# Fitting a Helical Minibinder to the Cysteine Protease YraA

Our starting design is a minibinder of 66 residues that lays two helices against the cysteine protease YraA. The target sequence shown here may be just one domain of that protein.

The starting binder: NLSPERRKRKRRELAQLQEMLAEVQQMLAEVLKNPGSPEAQRRIARIQRAISANQERMAEIREELA

The target: MAAKILLVTGDAAESLEVLYPYQRLREEGYEVQIAAPSRKTLRLVVHDFEEGFDTYTEKPGYTLPADLAFSEVDPGQYAALVIPGGRAPEYLRNDPELRKICKAFFDADKPVAQICHGPLLTAAVGGLSGRRVTAYPALEPDMQAAGAEYQDAEVVVDGTLISSRAWPDHPAWMREFLAVLRVKAPVV

Computed backbone of the complex, before any changes:
Amino acid sequence: MAAKILLVTGDAAESLEVLYPYQRLREEGYEVQIAAPSRKTLRLVVHDFEEGFDTYTEKPGYTLPADLAFSEVDPGQYAALVIPGGRAPEYLRNDPELRKICKAFFDADKPVAQICHGPLLTAAVGGLSGRRVTAYPALEPDMQAAGAEYQDAEVVVDGTLISSRAWPDHPAWMREFLAVLRVKAPVV
Amino acid sequence: NLSPERRKRKRRELAQLQEMLAEVQQMLAEVLKNPGSPEAQRRIARIQRAISANQERMAEIREELA
């Protein structure tokens, strides 16, 4: 059976944080499906780190069709979960269907790769208590409030939970996620 | 220095890896019945790598639980 990976996102997700894992995982032989609150063409953003600006900037990014709506997802059909950042997790974390999906991956101890603001979702479902994580650095207080041990590093691996800070950390993020996938969900 | 929660997750991971190893070993035995094609040889190589990675992770977990 081909290993399928679910990527959960929405409008205003960060373009690189969606498209890099999408392409990288498919290069390795995985099928990747993009789920969003509804089937539609998503409007992504670009978050960049420009000198002299106190946080990231935001510009319009790529557009990308969603493969399915959250209500259509059967978590049992997927070997792993990817949670990109950007602005999307801010509102996605309140979606009741997505919360059920996310909880199912944690309950089954399936690999989860999260980045940037993606941990706002996993925090909301109670998945981070006692876990070691990283996230976009401004979220350290939010990670601590969720009961996580926050580490400022380009990647943190806590068993099946792989976290990174932002798109500059993508090489470490996917390197470690793929290492877990080669064990937990090999392409055979 | 593993907490009870971390030890429980590692024991669960170990059980899952044991089940997967049995499945992948069965896949290898099946492919080896007709190994001659280039496609079969590529699949054998992928399966052998999966077995090796599985066994290495199980050994790591057993060490961590010791």

Every structure and binding outcome we discuss comes from a predictive model, and none has been measured.

On helix 1, binder R6 forms a salt bridge with target D158 and a hydrogen bond to the backbone of G130, while binder R9 lies against target R131. Binder R12 and Q16 hydrogen bond to the backbone of target D107 and A108, respectively. Farther along, binder M20 rests on target K184 and P186, and binder M27 on V188, at the tip of the target's C-terminal tail. From helix 2, binder I47, A50 and R57 meet target V188, P186 and V183, in that order.

Each step makes a replacement or two in the parent sequence, meaning the best design so far, and is judged against it.

## Helix 1 at the charged loop, helix 2 at the target's C-terminal helix

Binder R9 leans on target R131, although both are positively charged. Should R9K be avoided? Yes, predicted binding drops sharply, and we keep R9. The variant cannot be placed reliably on the target, so we have no new contacts to read. Lysine preserves the charge but lacks the flat guanidinium group that lets two arginines stack, which may be what this site needs.

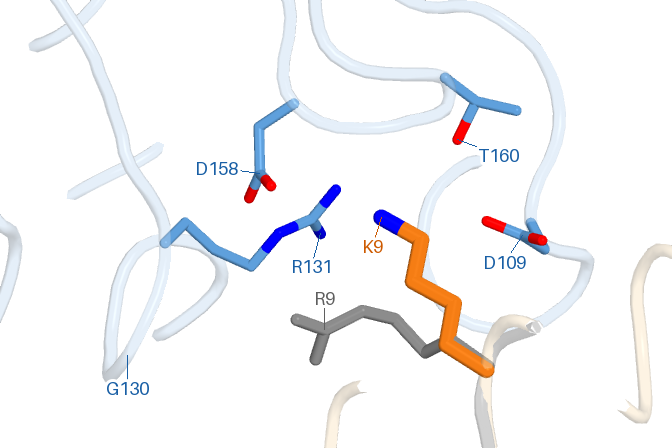
R9K is laid onto the earlier design's pose, with the old side chain in gray, the new one in orange, and target D109, G130, R131, D158 and T160 in blue. Dashes in these pictures mark polar contacts in a single prediction; the discussion ignores those that don't recur across predictions.

On helix 2, binder A53 only grazes target R182 and V183. Is A53I predicted to improve on the parent sequence? Yes, and we carry it forward. Isoleucine packs against both residues, and binder R46 gains a contact with target V188. The larger side chain probably fills space beside the valine and the hydrocarbon stem of the arginine that a methyl group leaves empty.

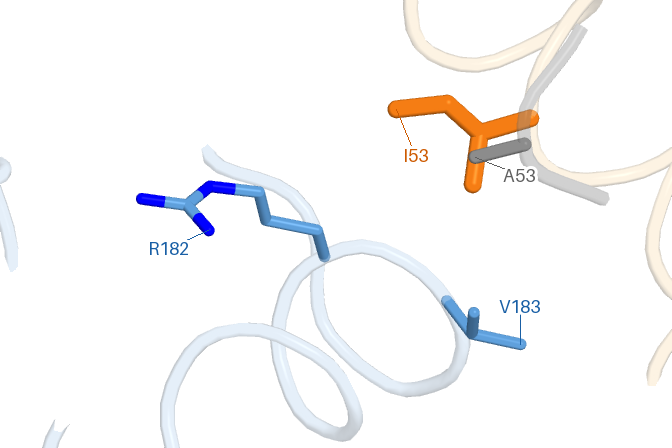
A53I is shown beside target R182 and V183.

Binder I53 now sits on target R182 and V183, while binder Q55 has no lasting contact with the target. Is there any binding penalty from I53S together with Q55E? Yes, a large one is predicted, and neither is kept. Serine scarcely reaches the two target residues, and E55 makes no steady contact, although binder R43 gains a hydrogen bond to the backbone of target V188. Lost nonpolar packing is the likeliest cause, but we cannot separate it from the added negative charge.

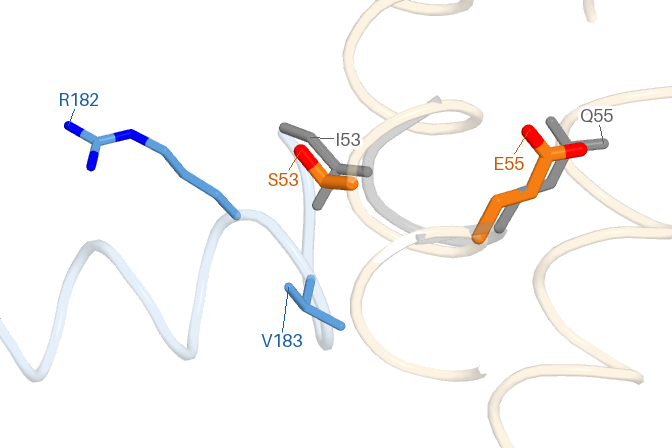
I53S and Q55E are shown with target R182 and V183.

Return to binder R9 and its positively charged neighbor, target R131. How does R9L compare with the parent sequence? It is predicted to do far worse, so arginine stays. No dependable bound arrangement emerges. Leucine removes the repulsion between like charges, but a short nonpolar side chain apparently cannot supply what arginine does here.

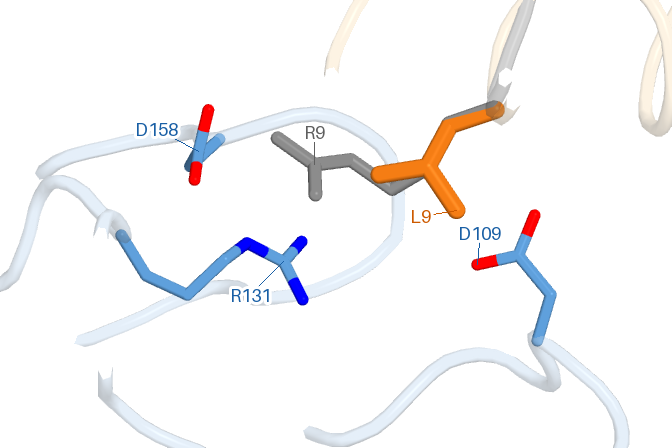
R9L is overlaid on the earlier design's pose, near target D109, R131 and D158.

Binder R6 pairs with target D158 and bonds to the backbone of G130, while lying close to the like charge of R132. Should we avoid R6L? Yes, modelled binding falls, and R6 is retained. Leucine finds no stable partner. Elsewhere, binder M27 picks up target M1, binder R46 leaves target V188, and binder R49 is no longer close to target R182. The salt bridge and hydrogen bond seem to be worth more than any relief from repulsion.

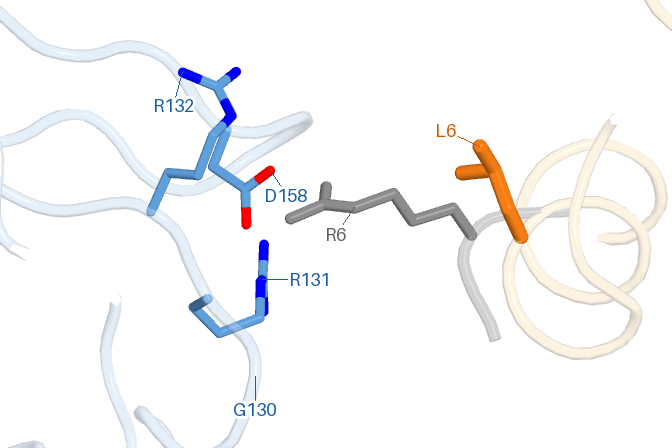
R6L is shown among target G130, R131, R132 and D158.

## Along the target's tail

Binder I47 presses against the target's terminal residue, V188. Would you expect I47A to be an improvement? The prediction is a long step backward, and we keep isoleucine. The model no longer settles on a position for the binder. Trimming the side chain to a methyl group probably removes a nonpolar seat for the valine, and it may also loosen the binder's own helical packing.

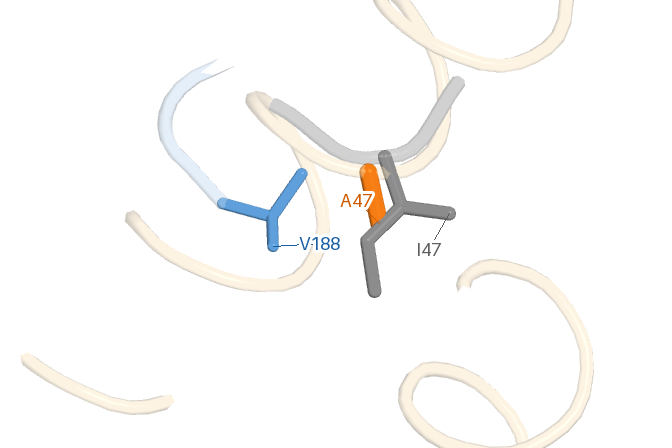
I47A is shown next to target V188.

Binder Q16 hydrogen bonds to target K184 and the backbone of A108, and binder R46 rests on target V188. Do we pay a binding penalty for Q16D with R46W? Yes, the computed penalty is heavy, and both are discarded. How this variant would sit is uncertain. Aspartate is shorter than glutamine and cannot donate a hydrogen bond to a backbone carbonyl, while tryptophan puts a rigid ring where a flexible, charged chain lies. Either or both could be responsible.

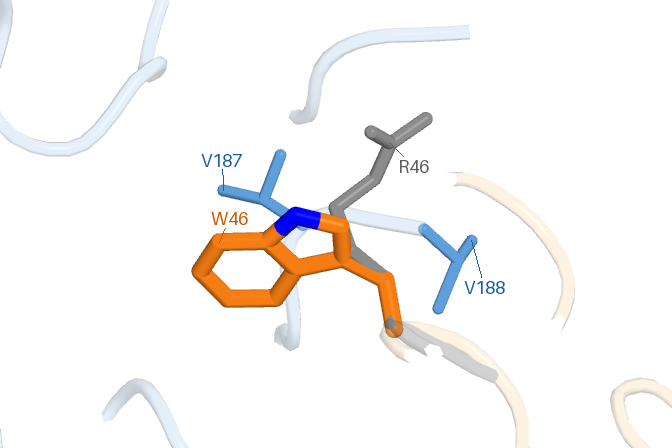
R46W is laid onto the earlier design's pose, beside target V187 and V188.

Binder M20 lies across target K184 and P186. How would you rate M20L against the parent sequence? It is predicted to outperform it, so L20 joins I53 in the new parent sequence. Leucine keeps the contact with P186 but no longer packs against K184 in this model. The contacts alone do not explain the gain. Perhaps leucine, being less flexible than methionine, gives up less freedom when it settles on the proline ring.

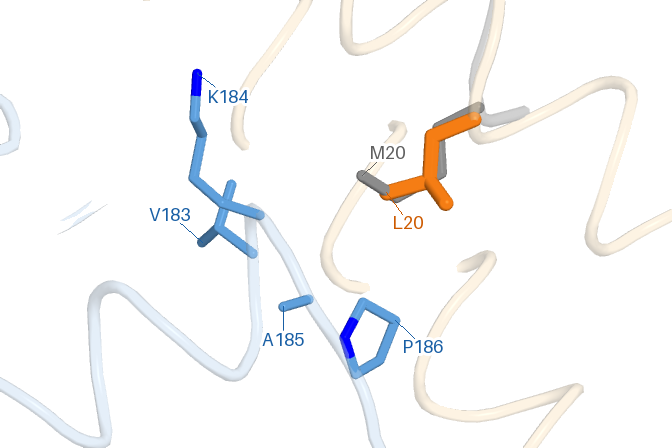
M20L is shown with target V183, K184, A185 and P186.

In this parent sequence, binder R46 only brushes target V187 and V188. Is R46I a replacement to avoid? Yes, predicted binding falls steeply, and R46 remains. The variant has no trustworthy placement. Isoleucine looks like a natural partner for two valines, and arginine's light contact hardly accounts for so large a loss. Its charge, its reach or its greater tendency to form a helix may matter.

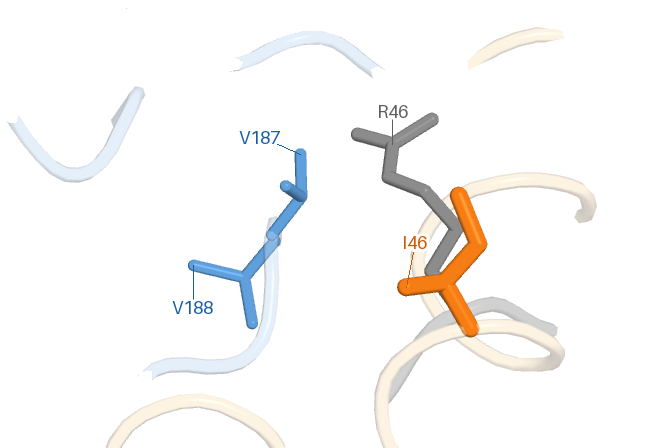
R46I is shown alongside target V187 and V188.

## Around target V183

Binder L17, on helix 1, is in contact with target V183. Is L17V predicted to be an improvement? No, it is a major setback, and leucine stays. We get no convincing model of the complex. Both side chains are nonpolar, but valine is shorter and branches right beside the backbone, so it may fall short of the target while also suiting the helix less well.

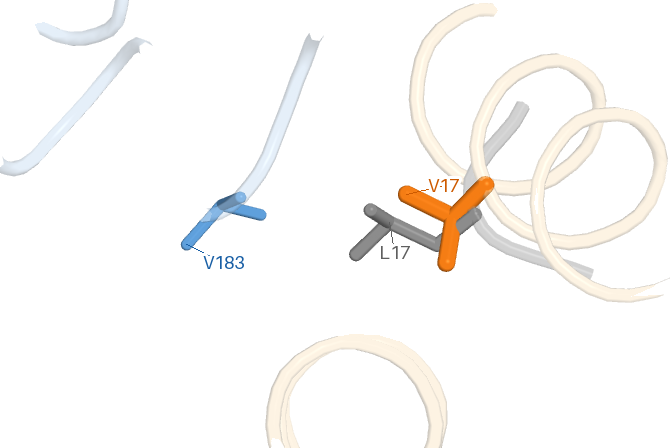
L17V is shown near target V183.

Binder N54, on helix 2, has no consistent contact with the target. Any binding penalty from N54Q? None is predicted, and no bonus either, so the parent sequence keeps N54. The longer glutamine touches target V183 and hydrogen bonds to its backbone. Meanwhile binder R6 gains packing against target R132, and binder L20 loses its contact with target P186. These changes may cancel, and a new hydrogen bond need not make a better design.

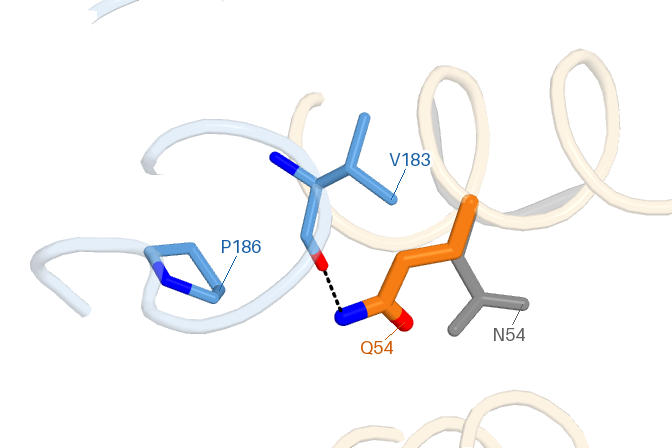
N54Q is shown with target V183 and P186.

## The arginine-rich end of helix 1

Consider again binder R9, lying against target R131. How does R9W measure up to the parent sequence? It underperforms in the prediction and is set aside. Tryptophan merely skims target D109, binder R6 loses its hydrogen bond to target G130, and binder L17 comes away from target V183. Charge alone, a nonpolar chain and a flat ring have each fallen short here, suggesting that the site favors arginine's combination of length, charge and a planar tip.

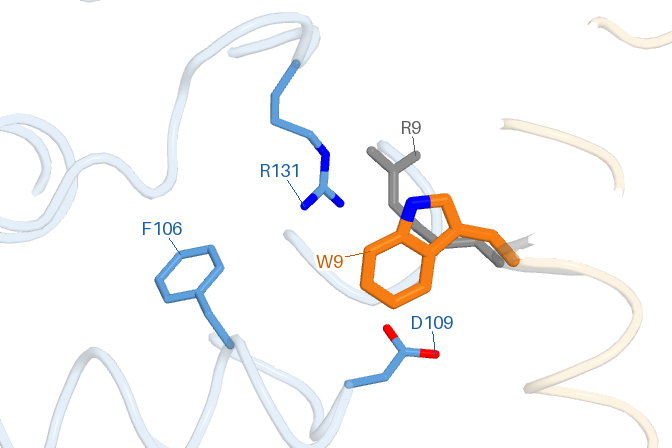
R9W is shown near target F106, D109 and R131.

Nearby, binder R11 makes no sustained contact with the target. Should the charge reversal R11E be avoided? Not necessarily; it is predicted to be neutral, and the parent sequence stays as it is. Glutamate does not engage the target either. This suggests that R6 and R9 matter through their particular contacts more than through the overall positive charge of the helix.

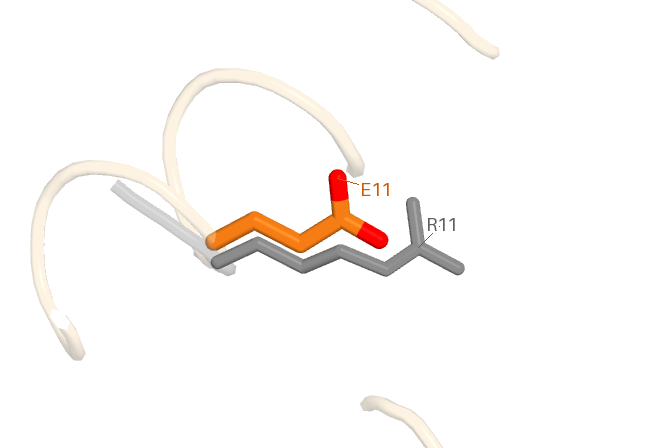
R11E is shown with no target residue close enough to be drawn.

## Target R182 and the tail beyond it

Binder I53 still packs against target R182 and V183. Would I53Y be an improvement? No, the two are roughly equal in predicted binding, and isoleucine stays. Tyrosine covers the same two residues. Taken with alanine and serine, this suggests that the position needs enough bulk to reach the target, with little to gain from a ring or a hydroxyl group.

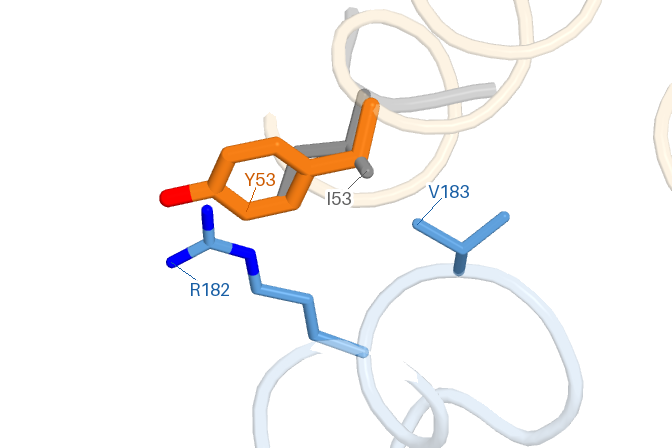
I53Y is shown against target R182 and V183.

Binder V24 makes only glancing contact with target V188, while binder I53 rests on target R182 and V183. Is there a binding penalty for V24H together with I53L? None; the model predicts a gain, and both enter the parent sequence. Histidine packs against target P186 and V188, and leucine against R182 alone. Binder L17 and L20 lose their respective contacts with target V183 and P186. The histidine ring may offer the tail a broader surface, and leucine may suit the helix better, but we cannot assign the credit to either alone.

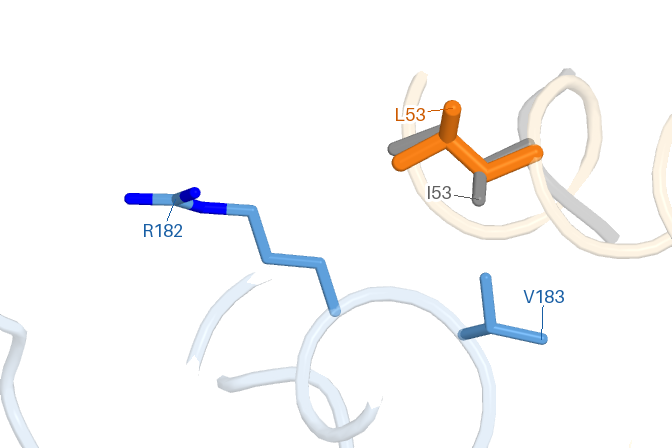
I53L is shown beside target R182 and V183.

Binder H24 now spans target P186 and V188. How does H24N fare against the parent sequence? It is expected to bind less well, so we keep histidine. Asparagine makes only faint contact with P186. Like valine, it is smaller than histidine, which supports the idea that the ring's reach and flat face are useful here.

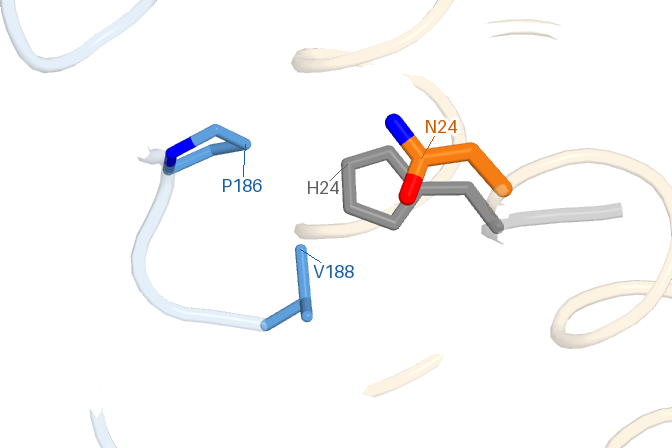
H24N is shown with target P186 and V188.

In the current parent sequence, binder R46 lies against target V188. Should we steer clear of R46Y? Yes, computed binding drops a long way, and arginine is kept. The binder's position on the target becomes uncertain. Since isoleucine and tyrosine each fail as single replacements, nonpolar surface is apparently not enough, and a flexible, charged side chain may be what counts beside the end of the target chain.

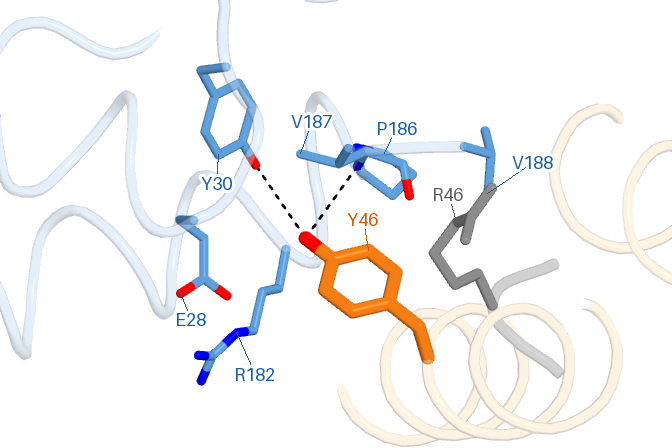
R46Y is shown among target E28, Y30, R182, P186, V187 and V188.

## The whole interface

The best design is the one produced by V24H with I53L. It differs from the start by M20L, V24H and A53L, and it is predicted to bind far better, with a confidently modelled interface.

Its sequence: NLSPERRKRKRRELAQLQELLAEHQQMLAEVLKNPGSPEAQRRIARIQRAISLNQERMAEIREELA

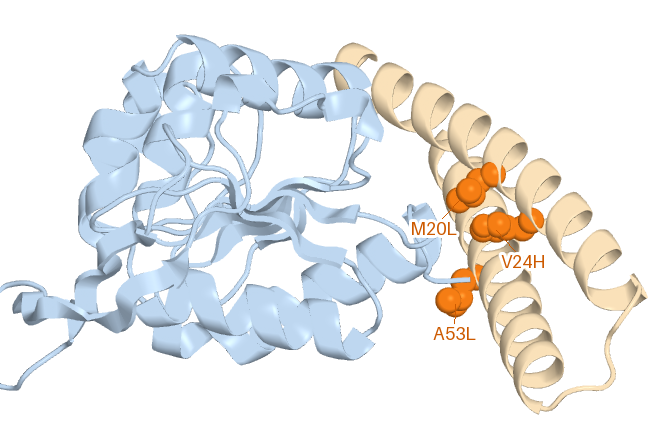
The whole final complex is shown with the target in pale blue, the binder in pale orange, and the side chains that differ from the start as orange spheres.

So what does this target want from a binder? At the charged patch, the predictions favor arginine at binder position 6, to reach target D158 and the backbone of G130, and at position 9, to lie against target R131. Binder R12 and Q16 supply hydrogen bonds to the target's backbone at D107 and A108, though neither is tested alone.

Along the target's C-terminal helix and tail, the predictions favor side chains large enough to pack. In the best design, binder L20 meets target K184, binder H24 covers target P186 and V188, and binder I47 supports V188. Binder position 53 needs bulk against target R182, which isoleucine, tyrosine and leucine all provide. Leucine is favored at binder position 17 and arginine at 46, even though their contacts vary between models. Binder E13, M27, R43, A50 and R57 complete the interface, but their preferences are unexplored.

The predictions argue against shrinking binder positions 17, 24, 47 or 53, and against giving up the arginines at 6, 9 or 46, even where a nearby like charge or a nonpolar neighbor makes that tempting. They leave more freedom at binder positions 11 and 54, where the replacements tried make little difference.